# Fitting a helical minibinder to a bacterial transaminase

The target sequence, from diaminobutyrate--2-oxoglutarate transaminase: MAAGLATLRFIKEQELPERARLLGERLQHRLDALADRQDCIGDVRGLGLMVGVEIVDGREQPDRLGHIPASPRLAAQIQQECLKCGLILEVGGRHSSVIRFLPPLIITEEQVDEIIDRFSEAVQAAREALSC

The starting binder, 82 residues long: SEFLEERGEELYAAADEILEALPPDEAERSFVEVMLLFNDEIYARLGNPFFPPTPEALEAYRIMSEVIDYFEDKLDYKRRHQ

Predicted structure:
């Protein structure tokens, strides 16, 4: 059954969207820090706990508009490495290069940190597997 | 699974309803709330999706990602043509 208007009102009355915003900001902050260390991580974007990370080919030159080409192969490999360490992520977007984090609303700050730690390990493992 | 197929259909319908009823910024916020509700239902049914992943959890995440792609494409069109 789809969520009804009464369910959405209940969520807003419990300030659950604000919790998602705060935890999503933590998640994005940690991903931005990782992007500084990993040139295969492009834009980090999100709204609440729905956070996406574009995976790019960091060895390629930016195009005329400053965009580095998407790397769907690396994104798929990162997803596979995440699954090996028990982290479920999905790849989406027009170039199949956006990794999506969709943690549950009841997630804790400690679990957000665990997600990022596992993601970071998966990125490193994926880069090693593809020699990029 | 039959449960996830029904929920997937409901997510697409909710996305369409939201896009029809609301201007882009409100539609985006409402869609995030719907996705959070769906994700919490999955968490309650399947347990912590991070340890260990199950075939049903993987299917649920795939469905969510497909609906997000659908919604974002429609939202982008709406923003470009409002």

The site on the target combines nonpolar patches at Leu47, Met50 and Ile88, an exposed loop from Leu102 to Ile106, and a charged edge bearing Glu90, Arg94 and Arg100. The binder meets it with helices 2 and 3 and the loop between them.

All structures here are models, and all effects on binding are computed estimates that no experiment has tested. Each design is built on and compared with the best so far, the incumbent. Mutations are always in the binder, and the residues they contact belong to the target.

## Helix 2 and its neighbors

The first design changes leucine 36 to alanine in helix 2, where the leucine only grazes the target's Ala20, Leu49, Pro103 and Leu105. It draws level with the starting binder in silico, so the mutation is dropped. Alanine merely brushes Leu16, and the leucine's loose contacts apparently contribute little in this setting.

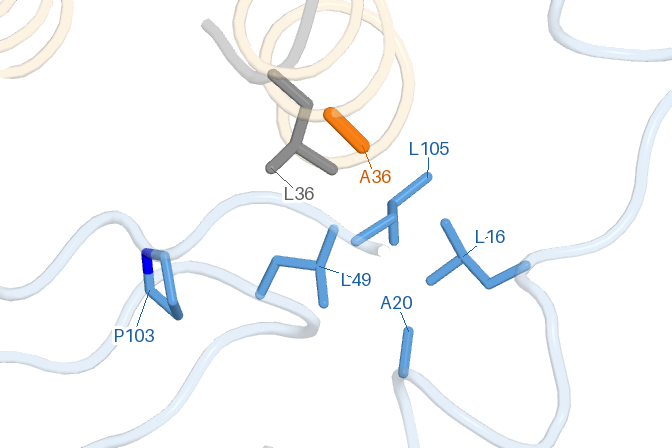
Leucine 36 to alanine near the target's Leu16, Ala20, Leu49, Pro103 and Leu105, with the old side chain gray, the new one orange and target residues blue. Each close-up shows one of several predicted models, with close polar atoms joined by dashes; the discussion ignores those that don't recur across predictions.

Next come valine 34 to isoleucine, methionine 35 to arginine and isoleucine 68 to leucine. Val34 skims the target's Leu8, Met35 rests on Met50, and Ile68, in helix 3, lies against Met50, Arg100 and Leu102. The design underperforms in silico. Its placement on the target is too uncertain to read contacts from. A charge beside Met50 may be unwelcome, but no single mutation can be blamed.

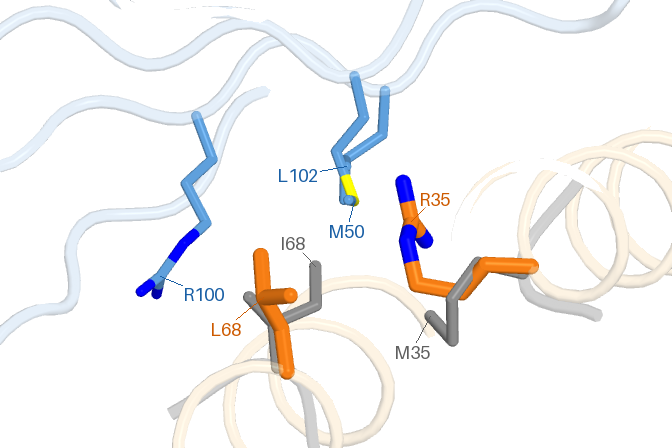
Isoleucine 68 to leucine and methionine 35 to arginine, with the target's Met50, Arg100 and Leu102.

Another design combines arginine 7 to lysine, valine 32 to alanine and phenylalanine 51 to glutamate. Arg7, in helix 1, has no lasting target contact, Val32 covers Leu47 and Met50, and the loop residue Phe51 leans on Arg118. The result is a tie in silico, and the incumbent stays. Ala32 retains only Leu47, while Glu51 just reaches Gly86. The lost packing seems dispensable here, unless opposing effects cancel.

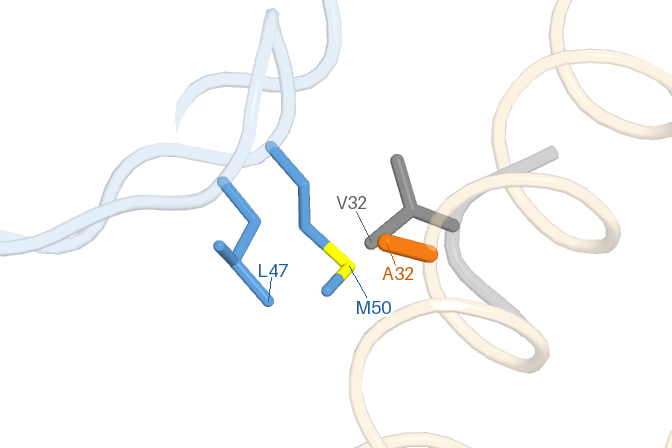
Valine 32 to alanine beside the target's Leu47 and Met50.

## The polar face of helix 3

Serine 65 to asparagine alters a residue that sits against the target's Glu90 and hydrogen-bonds to Arg100. This design outperforms the incumbent in silico and replaces it. Asn65 preserves both contacts and adds a hydrogen bond to the backbone of Val91. The longer amide probably reaches a strand that serine's short hydroxyl cannot.

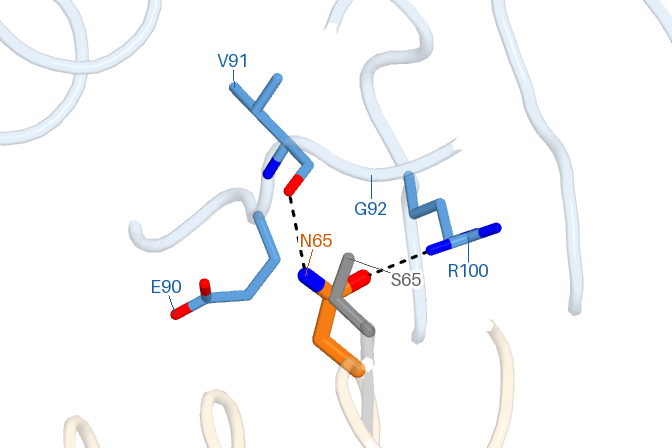
Serine 65 to asparagine among the target's Glu90, Val91, Gly92 and Arg100.

## Around the target's Pro104 and Ile88

Leucine 37 to aspartate, asparagine 39 to valine and proline 53 to valine arrive together. In helix 2, Leu37 touches the target's Ile11, and Asn39 hydrogen-bonds to the backbone of Leu102 and Pro103. Pro53, in the loop, covers Leu83, Gly86 and Ile88. In silico the combination outperforms the incumbent, and all three mutations carry forward. Asp37 only skims Phe10, Val53 keeps proline's partners, and Val39 trades the hydrogen bonds for packing against Leu102 and Pro104. That nonpolar contact may help, although this design alone cannot assign credit.

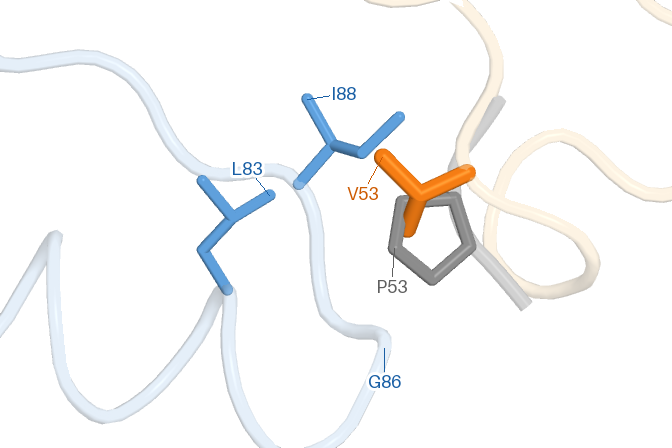
Proline 53 to valine against the target's Leu83, Gly86 and Ile88.

The following design carries aspartate 40 to glutamate, tyrosine 43 to glutamate and leucine 58 to methionine. Asp40 hydrogen-bonds to the backbone of the target's Leu105, Tyr43 lies over Pro104 and Ile106, and Leu58, in helix 3, meets Ile88. It underperforms by a wide margin in silico. Glu40 swaps its hydrogen bond for packing, Glu43 bonds to the backbone of Leu105 and Ile106, and Met58 reaches Leu83 as well as Ile88. Replacing an aromatic cover with a charge could cost more than the new bonds repay, though the mutations are not separated.

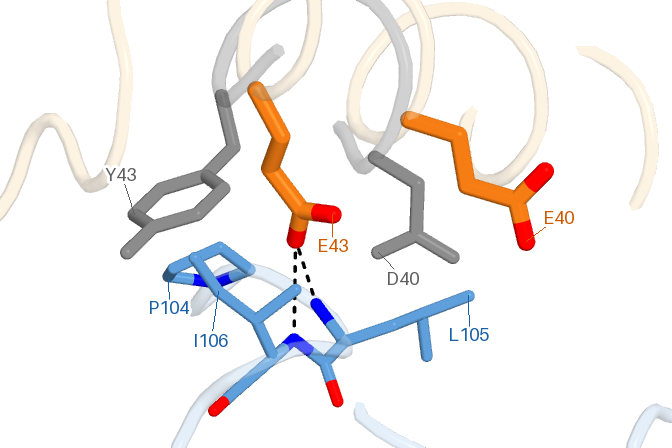
Tyrosine 43 to glutamate and aspartate 40 to glutamate along the target's Pro104, Leu105 and Ile106.

Valine 53 to phenylalanine enlarges the loop residue facing the target's Leu83, Gly86 and Ile88. The design badly underperforms in silico. Phe53 still touches Gly86 and Ile88 but loses Leu83, suggesting that the ring is too bulky to settle where proline and valine fit.

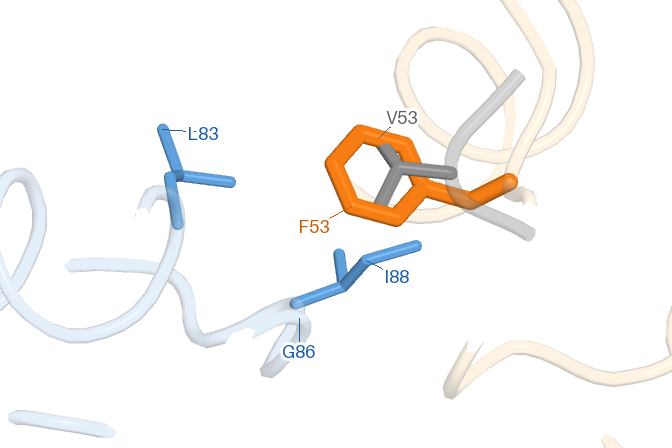
Valine 53 to phenylalanine near the target's Leu83, Gly86 and Ile88.

Valine 39 to asparagine restores the original residue where valine packs against the target's Leu102 and Pro104. The reversion underperforms in silico. Asn39 regains its backbone hydrogen bonds to Leu102 and Pro103 and still touches Pro104. This single mutation shows that valine is the preferred residue here, perhaps because an amide must shed water to enter largely nonpolar surroundings.

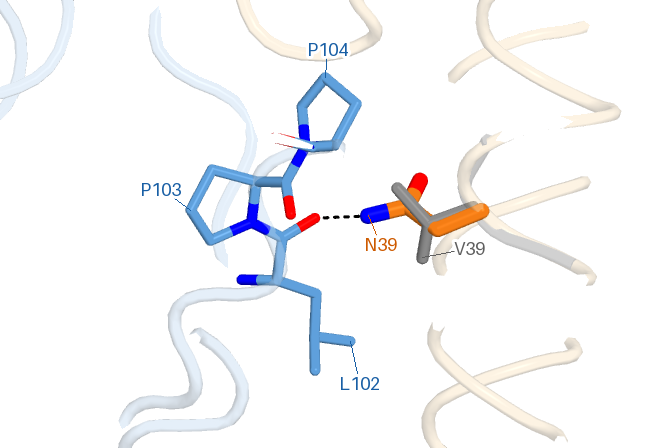
Valine 39 to asparagine by the target's Leu102, Pro103 and Pro104, with the old binder laid onto the new pose.

Valine 39 to phenylalanine is then joined by phenylalanine 51 to tyrosine and leucine 58 to glutamate. The old residues contact the target's Leu102 and Pro104, Arg118, and Ile88, respectively. In silico this design underperforms heavily. Phe39 spreads across Leu102, Pro103 and Pro104, but Tyr51 only brushes Gly86 and Arg118, and Glu58 is scarcely in contact with Leu83, Ile88 and Glu90. Crowding at position 39, looser loop packing and an acid near Ile88 are all possible causes.

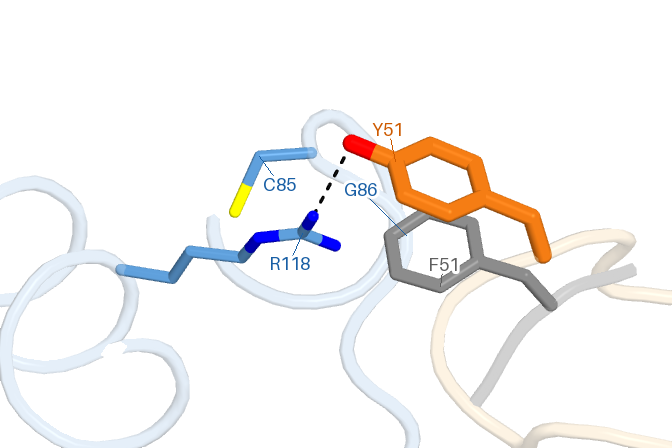
Phenylalanine 51 to tyrosine near the target's Cys85, Gly86 and Arg118.

Valine 39 to aspartate puts a charge on the residue facing the target's Leu102 and Pro104. It underperforms the incumbent severely in silico. Asp39 keeps only Pro104. Unlike asparagine, a carboxylate cannot donate hydrogen bonds to backbone carbonyls, so it probably pays to shed water and gets little back.

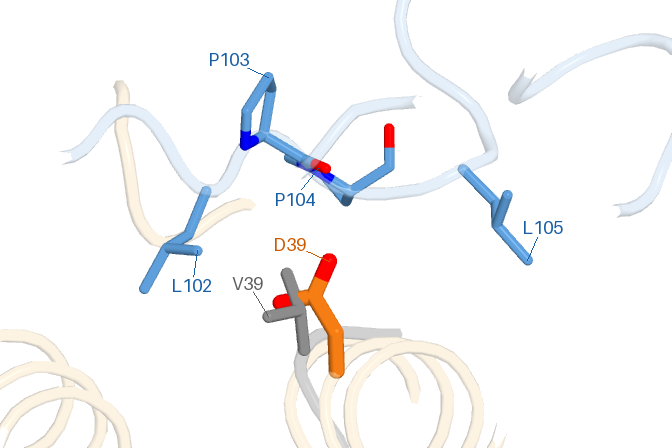
Valine 39 to aspartate beside the target's Leu102, Pro103, Pro104 and Leu105.

## The flanks of the two helices

One design pairs serine 30 to leucine with aspartate 69 to glycine. Ser30, in helix 2, grazes the target's Phe10 and Glu13. Asp69, in helix 3, forms a salt bridge with Arg100 and a hydrogen bond to the Gly93 backbone. The pair underperforms by a large margin in silico. Leu30 finds Ile11, but Gly69 forfeits both polar interactions. Glycine also tends to destabilize helices, making it the likelier, though unproven, cause.

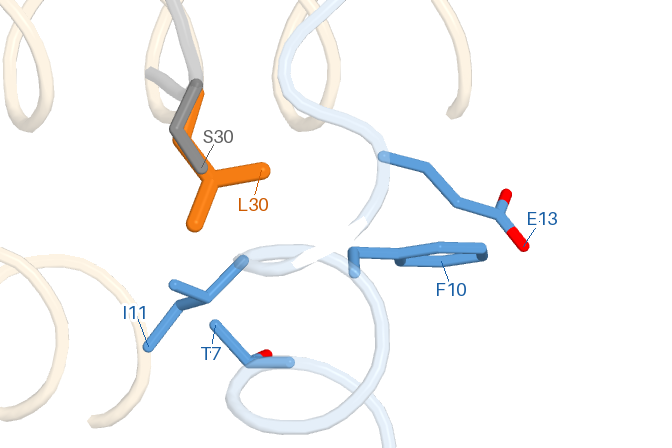
Serine 30 to leucine near the target's Thr7, Phe10, Ile11 and Glu13.

Glutamate 28 to aspartate shortens a helix 2 side chain that rests on the target's Leu47. This design underperforms in silico. Asp28 still touches Leu47, so the contacts offer no clear explanation. Aspartate's weaker helix preference may matter.

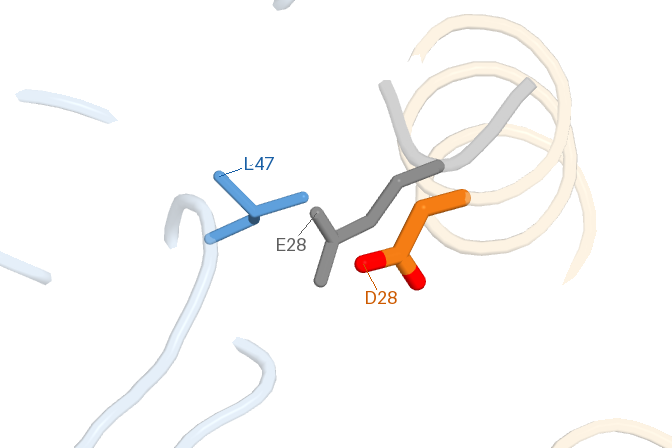
Glutamate 28 to aspartate next to the target's Leu47.

## The connecting loop and the middle of helix 2

Aspartate 37 to glutamate accompanies phenylalanine 50 to isoleucine. Asp37 skims the target's Phe10, while Phe50, in the loop, nestles among Leu87, Pro103, Pro104 and Ile115. The design outperforms the incumbent in silico, and both mutations are kept. Glu37 now packs against Phe10, whereas Ile50 only grazes Gln111. The binder's Asn48 gains Ile106, and its Phe51 now lies against Gly86, Leu87, Glu114, Ile115 and Arg118. The loop may have resettled favorably, or glutamate's reach and helix preference may account for the gain.

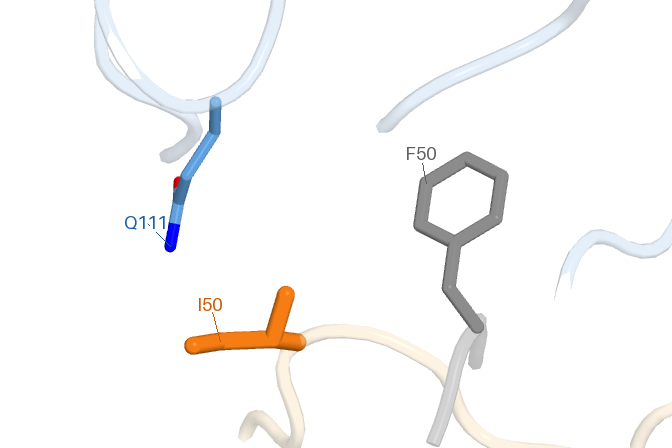
Phenylalanine 50 to isoleucine near the target's Gln111, with the old binder laid onto the new pose.

Leucine 36 to glutamine comes with aspartate 40 to glutamate. Leu36 now contacts the target's Leu49 and Leu102, and Asp40 packs against Leu105 and bonds to its backbone. In silico the design matches the incumbent, which stays. Gln36 touches Leu49 and Leu105 and hydrogen-bonds to the Pro103 backbone, while Glu40 keeps aspartate's contacts and adds Pro104. Both positions seem tolerant, which points suspicion for the earlier Glu40 design toward Glu43 or Met58.

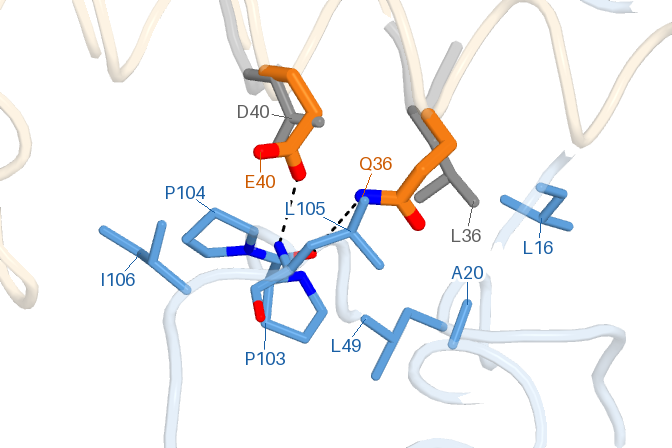
Leucine 36 to glutamine and aspartate 40 to glutamate, with the target's Leu49 and Pro103 through Ile106.

Methionine 35 to alanine, valine 39 to leucine and phenylalanine 51 to methionine alter three nonpolar residues. Met35 covers the target's Met50 and Leu102, Val39 meets Leu102 and Pro104, and Phe51 fills the patch around Leu87 and Ile115. The design underperforms sharply in silico. Ala35 has no persistent contact, Leu39 loses Pro104, and Met51 only brushes Gly86. The combined loss of packing is a plausible cause.

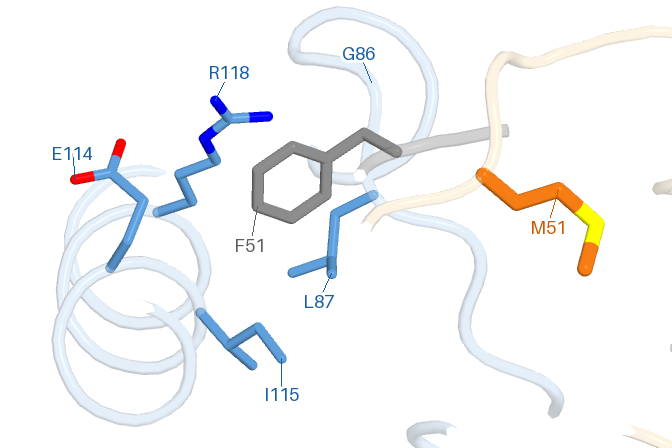
Phenylalanine 51 to methionine by the target's Gly86, Leu87, Glu114, Ile115 and Arg118.

Phenylalanine 51 to glutamate, now alone, removes the ring from the target's Gly86, Leu87, Glu114, Ile115 and Arg118. It underperforms in silico. Glu51 just grazes Gly86 and forms no salt bridge with Arg118. The same mutation was part of a tie while the binder still had Phe50, so Phe51 may matter more once it takes over that neighbor's packing against Leu87 and Ile115.

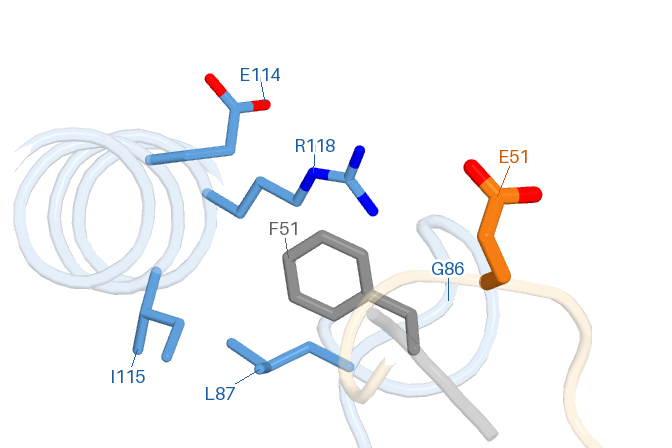
Phenylalanine 51 to glutamate facing the target's Gly86, Leu87, Glu114, Ile115 and Arg118.

## The whole interface

The best design carries Glu37, Val39, Ile50, Val53 and Asn65. It far outperforms the starting binder in silico, and its interface is modeled with confidence.

Its sequence: SEFLEERGEELYAAADEILEALPPDEAERSFVEVMLEFVDEIYARLGNPIFPVTPEALEAYRIMNEVIDYFEDKLDYKRRHQ

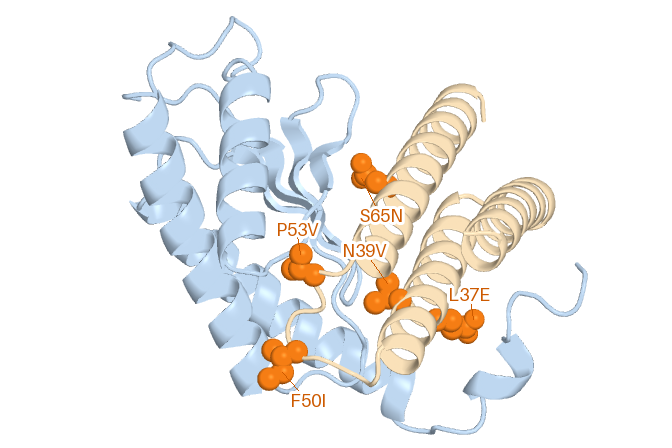
The final complex, with the target pale blue, the binder pale orange and side chains that differ from the start as orange spheres.

The predictions favor compact nonpolar side chains at binder position 39, against the target's Leu102 and Pro104, and at 53, against Leu83 and Ile88. With the binder's Ile50 and Glu37 in place, they favor phenylalanine at 51 over the target's Leu87 and Ile115. At the polar edge, they favor asparagine at 65, bonded to the target's Val91 backbone and Arg100.

The binder's Met35, Tyr43, Leu58 and Ile68 supply further packing, and its Asp69 pairs with the target's Arg100. These look worth keeping, although each was changed only alongside other mutations. Binder positions 36 and 40 appear more forgiving. The predictions argue against asparagine and especially aspartate at 39, a bulky ring at 53, aspartate at 28, and glutamate at 51 once the binder's Phe50 is gone.